Engineer: A methionine at the very tip of the target's chain marks one edge of this site, which runs across loops, strands and helices. The target is the UPF0235 protein DFP90_10810 from Alphaproteobacteria, possibly just one domain of it, and the binder is a 64-residue minibinder.

Target sequence: MPVKPVCDGIHLFLRVTPKASANRLRSVELDGAGQARLKIQVTAPPEGGKANAAVIKLLSKALGIGKTSLRVVSGQTDRHKMLHIAGEPAEREKLIRDLLRENHV

Starting design: MNDEDETEDRANNARIAAIILYLLYAAENGMSDEETVRIANRIGDRVEARVDAERRARGLPPDQ

Folding the sequences together gives this model.
Amino acid sequence: MPVKPVCDGIHLFLRVTPKASANRLRSVELDGAGQARLKIQVTAPPEGGKANAAVIKLLSKALGIGKTSLRVVSGQTDRHKMLHIAGEPAEREKLIRDLLRENHV
Amino acid sequence: MNDEDETEDRANNARIAAIILYLLYAAENGMSDEETVRIANRIGDRVEARVDAERRARGLPPDQ
């Protein structure tokens, strides 16, 4: 499962490709170990945490959640990363649902 | 900042939000990873297609 609700937030399991042509969630895929991951590409280079910052910015904007509520908790220098979204999972889920409804999606 | 860039960002953002919302549902309901992956990708494709169709209906050009 590429998302996991935890007591103080949501864990996302990612595969990040830096130096891509656009910032985008490409797909959801199983890796070689059977872990499902969100395959994200960013234009930013991998160095100096720039790719990590770009991933946080992309998700923050898409979900309507402040950047300070998102952090990389593992894989800071690895393509396979785990991200944490702070806040109660049910409240975050409701906010995302309301955002989609407001945008007629 | 033009309307076309804003609309394209909305489509991309809506797709991401819809996929993640579905993934939360799938995790809460104990769905298999294989089925979750397949359905999540289909949702993403459908949202992107809907936004593209809405742009055509409004007479806006596709991506440049």

Analyst: The structures and outcomes here all come from computational prediction, and none is measured. Each trial mutates the template, meaning the best design so far, and is compared with it.

Engineer: Trial 1 is L23H and E28H, in the binder's first helix. L23 rests against target P2, V3 and L38, and E28 sits near the like-charged target E93. Would I regret ordering it?

Analyst: Probably; predicted binding gets worse. The pose shifts, H23 trades target L38 for V28, and H28 finds no steady partner. A polar ring may suit that greasy patch poorly.

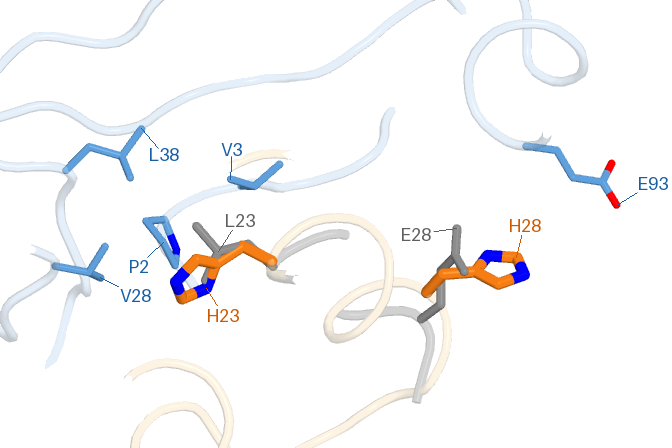
L23H and E28H near target P2, V3, V28, L38 and E93, with old side chains gray, new ones orange and target residues blue. The close-ups each come from a single predicted structure, whose polar contacts are dashed; some don't hold up in repeat predictions, and the text doesn't count them.

Engineer: Trial 2 is I16T, L23R and R50L. I16 lies against target L25, L58 and A62, L23 against P2, V3 and L38, and R50 grazes H104 and V105. Is this a poorer binder?

Analyst: Yes, far poorer in the prediction, with a different pose. T16 only brushes target L30, R23 hydrogen-bonds to the backbone of G32 and A33, and L50 holds nothing steadily. Making two hydrophobic contact residues polar probably unseats the helix.

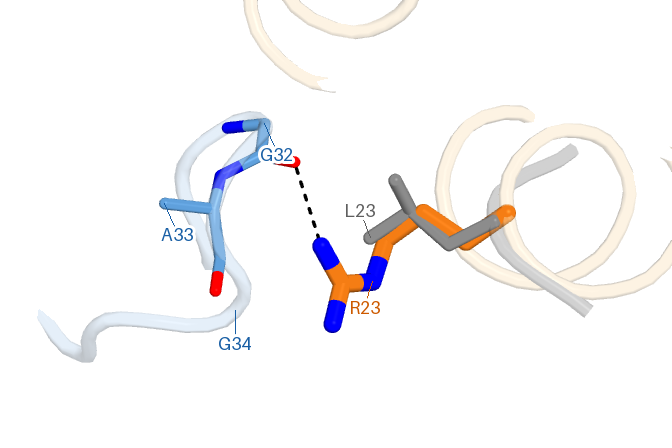
L23R near target G32, A33 and G34, with the old binder laid onto the new pose.

Engineer: Trial 3 is R10T and A40F. R10 skims target N103, and A40, in the second helix, meets target V28. Does it sacrifice binding strength?

Analyst: Yes, predicted strength falls sharply, and the binder can't be placed reliably. Phenylalanine may not fit where alanine approaches the target so closely, though R10T could contribute.

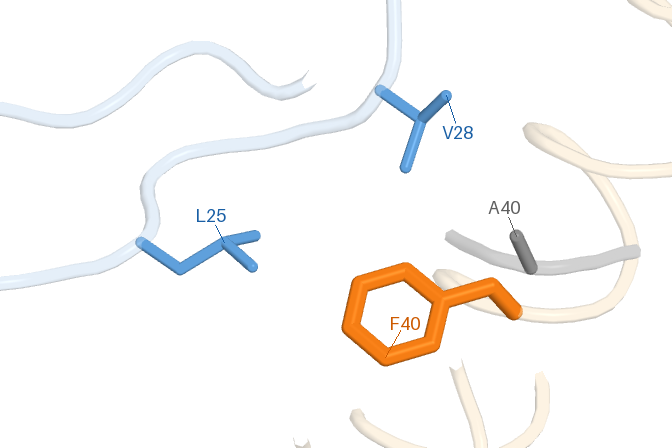
A40F near target L25 and V28, with the variant laid onto the earlier pose.

Engineer: Trial 4 is D9N, I20L and L23P. D9 forms a salt bridge with target K61, I20 touches L63, and L23 covers P2, V3 and L38. Would I regret this one?

Analyst: Probably; predicted binding is far worse, with no dependable pose. Proline inside a helix is the main suspect, since it lacks the backbone hydrogen that helices need.

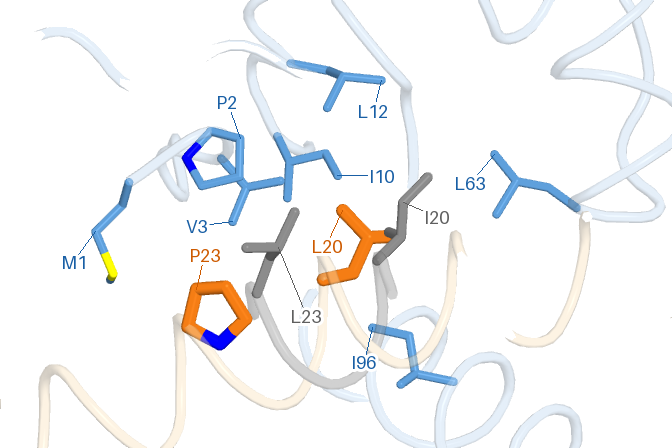
I20L and L23P near target M1, P2, V3, I10, L12, L63 and I96.

Engineer: Trial 5 is A14F and V37D. A14 lightly touches target L100 and V105, while V37 sits on V28 and L30. Is it a poorer binder than the template?

Analyst: Yes, it is predicted to be much poorer, and its placement is uncertain. Burying aspartate against hydrophobic side chains is probably costly, but A14F isn't tested separately.

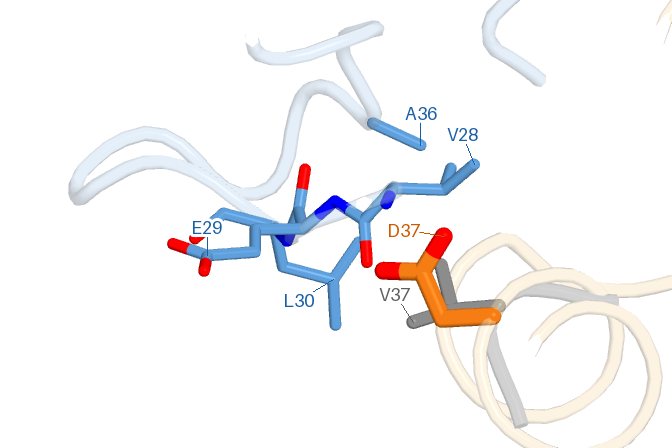
V37D near target V28, E29, L30 and A36, with the variant laid onto the earlier pose.

Engineer: Trial 6 is N13G and R15M. N13 contacts target K61 and A62. R15 hydrogen-bonds to the backbone of target L25 and R26, close to the positive R24. Is strength sacrificed?

Analyst: Yes, heavily, by the prediction. G13 hardly reaches target A62, and M15 leans on L25 without those hydrogen bonds. Their loss, along with glycine's tendency to loosen helices, may outweigh any relief from repulsion.

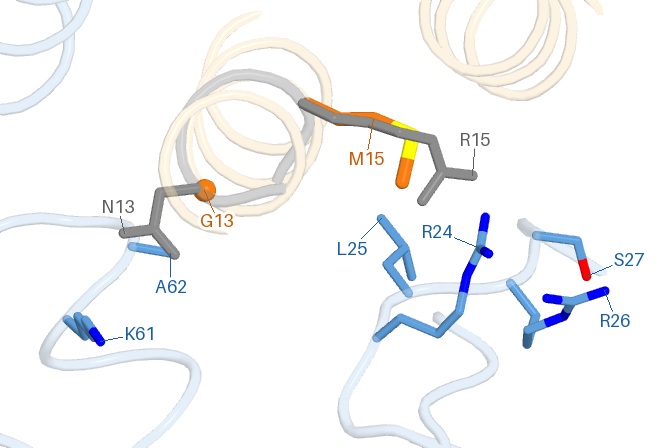
R15M and N13G near target R24, L25, R26, S27, K61 and A62.

Engineer: Trial 7 is N13R, A14M and I20L. N13 meets target K61 and A62, A14 grazes L100 and V105, and I20 touches L63. Would I regret the order?

Analyst: No, predicted binding improves, and this becomes the template. R13 keeps target A62, M14 brushes N103, and L20 keeps L63. Binder E8 gains a salt bridge to target R24, although R15 loses its backbone bonds. All three new residues favor helices, which may help, but none can be credited alone.

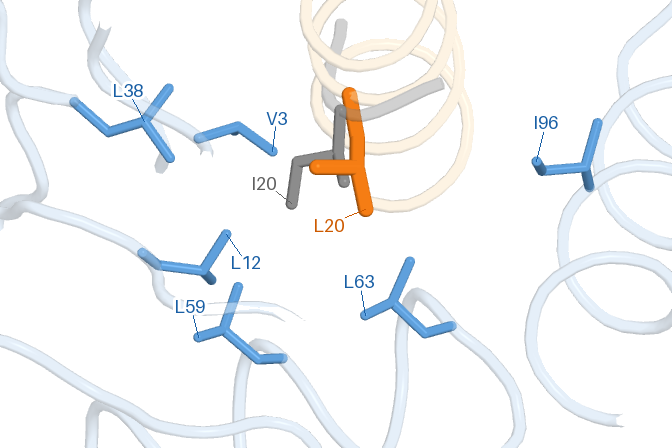
I20L near target V3, L12, L38, L59, L63 and I96.

Engineer: Trial 8 is V37F and Q64K. V37 lies on target V28, E29 and L30, and Q64, at the binder's end, skims R24 and R26. Is this variant a poorer binder?

Analyst: Yes, far poorer as modelled. F37 reaches further, to target M1, P2 and A36, while K64 has no steady contact. The pose shifts, and binder E8 and D9 lose their salt bridges, so the ring may be levering the binder out of position.

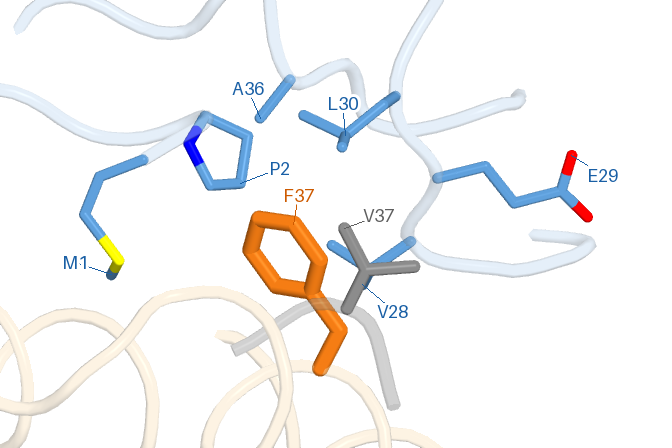
V37F near target M1, P2, V28, E29, L30 and A36.

Engineer: Trial 9 is D9S, L21I and L24I. D9 pairs with target K61, L21 covers I96, L99 and L100, and L24 touches I10 and I96. Does that cost strength?

Analyst: Yes, the predicted loss is large. Both isoleucines keep the leucines' partners, but S9 lets go of target K61, and binder E8 loses target R24. Those missing salt bridges are a plausible cause, as is isoleucine's weaker preference for helices.

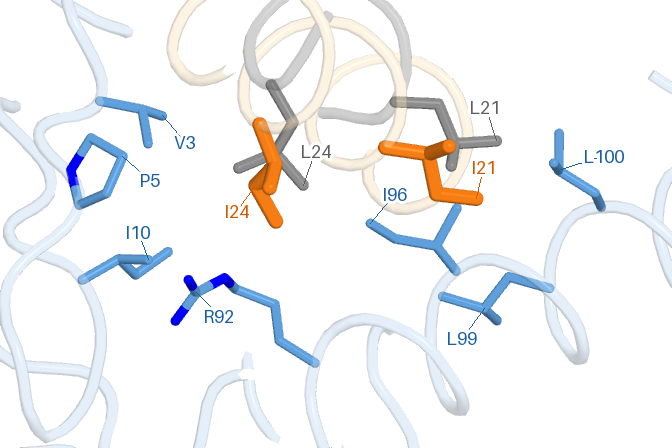
L21I and L24I near target V3, P5, I10, R92, I96, L99 and L100.

Engineer: Trial 10 is A40V, N41S and D63Y. A40 touches target V28, N41 hydrogen-bonds to that residue's backbone, and D63, in the binder's tail, pairs with target R24. Is it an order I'd regret?

Analyst: Probably; computed binding is much worse, and no trustworthy pose emerges. As with A40F, a larger residue may crowd target V28, but two polar links are also at stake.

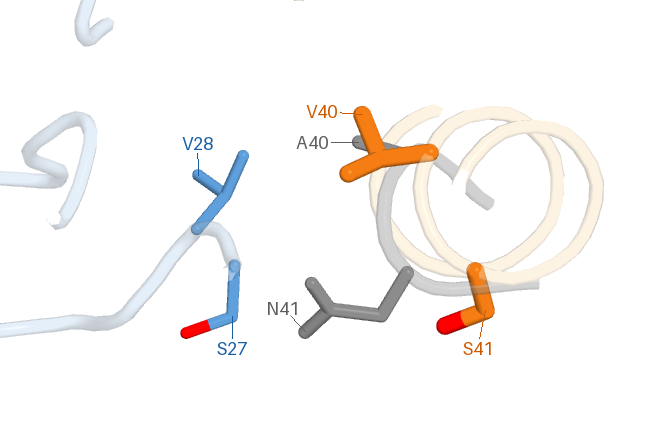
N41S and A40V near target S27 and V28, with the variant laid onto the earlier pose.

Engineer: Trial 11 is R15L and I19V. R15 lies against target R24 despite their shared charge, and I19 against L25. Does it bind more poorly?

Analyst: Yes, much more poorly in the prediction. Both new residues touch target L25, but binder N12 loses target L58 and binder I16 loses L59. Shorter side chains may seat the helix less snugly.

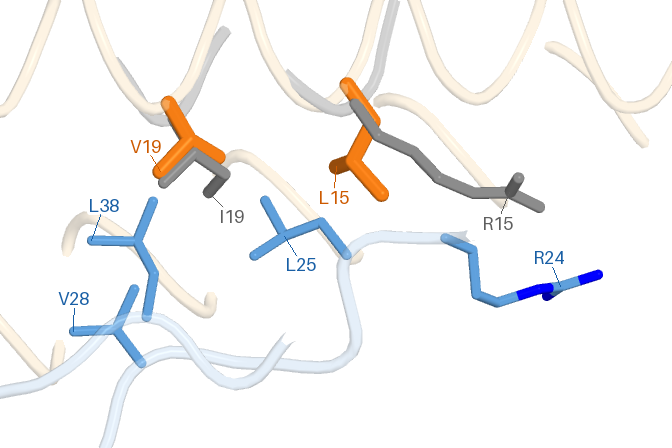
I19V and R15L near target R24, L25, V28 and L38.

Engineer: Trial 12 is R15V and D63I. R15 rests on target R24, and D63 forms a salt bridge with it. Is strength given up?

Analyst: Yes, a great deal of predicted strength. Both new residues settle against target R26, and binder E8 loses its bridge to target R24 too. That positive loop likely prefers acidic partners to greasy ones.

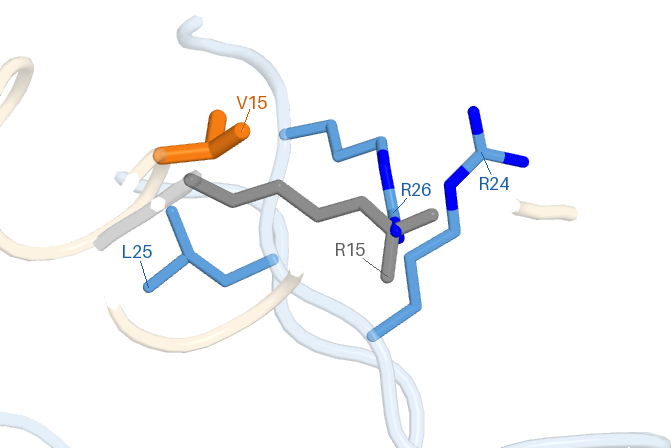
R15V near target R24, L25 and R26.

Engineer: Trial 13 is R15Q, L20V and L21Y. R15 contacts target R24, L20 meets L63, and L21 covers I96, L99 and L100. Would I regret it?

Analyst: Probably; predicted binding is worse. Q15 only skims target R24 and L25, V20 keeps L63, and Y21 trades L99 for E93 and R97. Binder E8 and D9 lose their salt bridges, which may matter more than tyrosine's added reach.

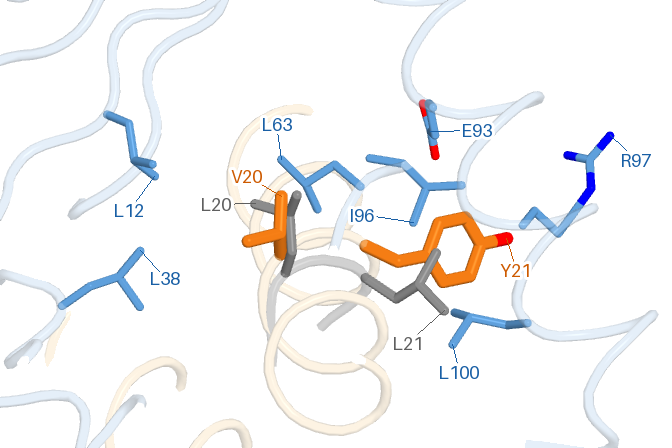
L21Y and L20V near target L12, L38, L63, E93, I96, R97 and L100.

Engineer: Trial 14 is D9N, L24F and T36I. D9 pairs with target K61, L24 touches I10 and I96, and T36 meets M1. Is this a poorer binder?

Analyst: Yes, it is predicted to be poorer. F24 adds target V3 and I36 adds P2, but neutral N9 merely brushes K61, and binder E8 loses target R24. The extra packing apparently doesn't repay the lost charge pairs.

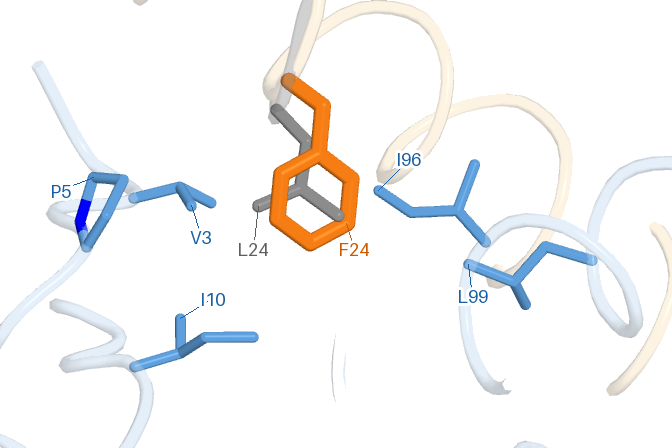
L24F near target V3, P5, I10, I96 and L99.

Engineer: Trial 15 is E28R and E34A. E28 has no steady contact in this template, and E34 grazes target L30. Does it sacrifice strength?

Analyst: No, predicted strength improves, and both mutations join the template. R28 forms a salt bridge with target E93, A34 still grazes L30, and binder R10 gains hydrogen bonds to target N103. Reversing the charge beside E93 is the likeliest reason, though E34A may contribute.

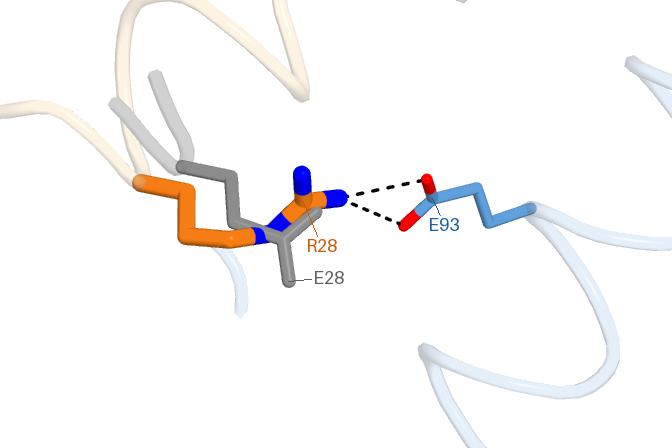
E28R near target E93.

Engineer: Trial 16 is I16S, A17M and A27F. I16 nestles among target L25, L58, L59, A62 and L63, A17 touches L100, and A27 meets M1. Would I regret ordering that?

Analyst: Probably; expected binding is far worse, with no reliable placement. Serine would leave the hydrophobic pocket unfilled, and both enlarged alanines may crowd the target.

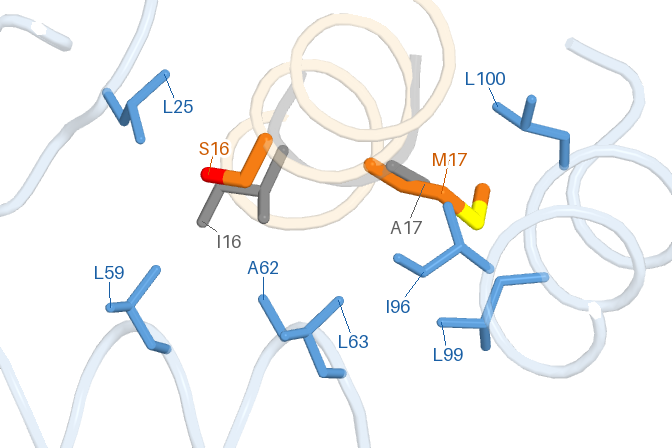
I16S and A17M near target L25, L59, A62, L63, I96, L99 and L100, with the variant laid onto the earlier pose.

Engineer: Trial 17 is E6L and I16T. E6 has no steady target contact, and I16 fills that same pocket. Is the variant a poorer binder?

Analyst: Yes, poorer by the prediction. L6 finds no partner either, while T16 keeps target L25 and A62 but loses L58, L59 and L63. Threonine is probably too small and polar for the pocket.

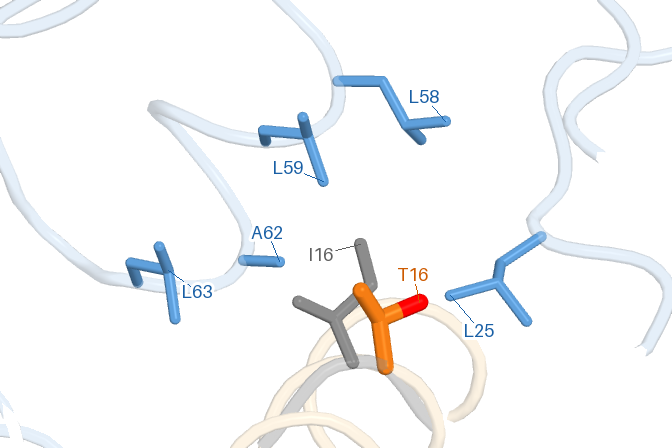
I16T near target L25, L58, L59, A62 and L63.

Engineer: Trial 18 is I16M, A26V and E48D. I16 occupies the pocket, A26 skims target M1, and E48 forms a salt bridge with target R26. Is strength sacrificed?

Analyst: Yes, predicted strength drops steeply, and the pose is too uncertain to read. Methionine is hydrophobic but may have the wrong shape, and the shorter aspartate may fall short of target R26.

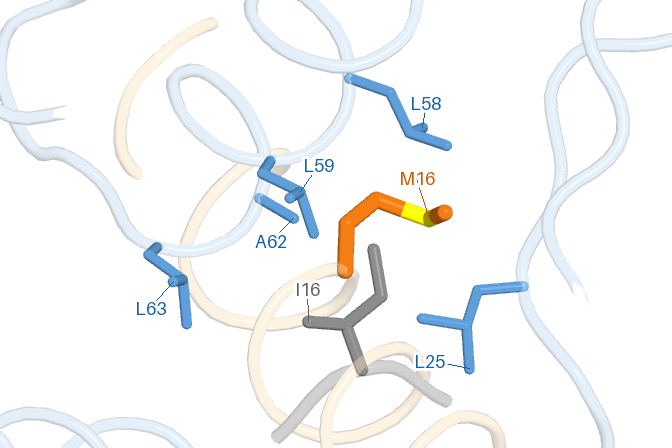
I16M near target L25, L58, L59, A62 and L63, with the variant laid onto the earlier pose.

Engineer: Trial 19 is R15K, A17Q and R50Q. R15 lies on target L25 and R26, A17 touches L100, and R50 hydrogen-bonds to the backbone of H104. Would I regret it?

Analyst: Probably; predicted binding is far worse. K15 bonds to the backbone of target L25 and R26, and Q17 to A62 and N103. But Q50 loses target H104, and binder R10 loosens its hold on N103. Glutamine among target I96, L99 and L100 may be unwelcome, though the contacts don't fully explain so large a drop.

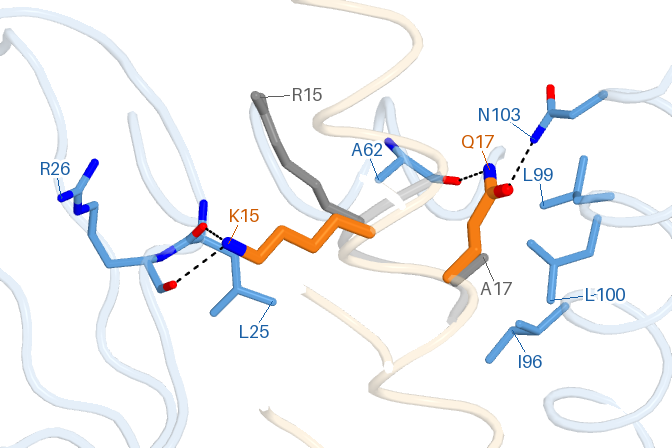
A17Q and R15K near target L25, R26, A62, I96, L99, L100 and N103.

Engineer: Which design comes out best?

Analyst: The one from trial 15, carrying N13R, A14M, I20L, E28R and E34A. Its predicted binding is far better than the starting design's, and its modelled interface is confident.

Final design: MNDEDETEDRANRMRIAAILLYLLYAARNGMSDAETVRIANRIGDRVEARVDAERRARGLPPDQ

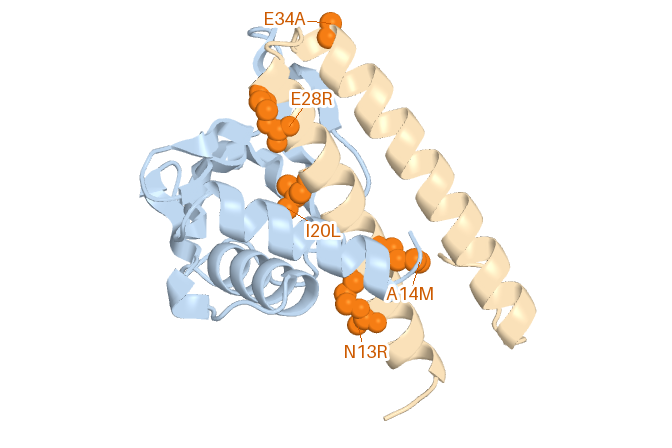
The final complex, with the target pale blue, the binder pale orange and side chains that differ from the start as orange spheres.

Engineer: So what does this target want from a binder?

Analyst: The predictions favor a hydrophobic face on the first helix. Binder I16 fills the pocket around target L58, L59 and L63, with I19 on target L25 and leucines at 20, 21, 23 and 24 covering the surface from target V3 to L100. They favor alanine at binder positions 17 and 40, valine at 37, and N41 bonding to the backbone of target V28.

Around that core they favor complementary charges: binder E8 and D63 for target R24, D9 for K61, E48 for R26, and R28 for E93. Binder R10, R13 and R50 add hydrogen bonds to target N103 and H104. Binder R15 is worth keeping despite its positive neighbors, since every variant replacing it fares worse.

Every trial combines mutations, so these single-position lessons are inferences. Still, the predictions argue against polar residues in the hydrophobic face, proline or glycine in the first helix, extra bulk against target V28, and trading salt bridges for more packing.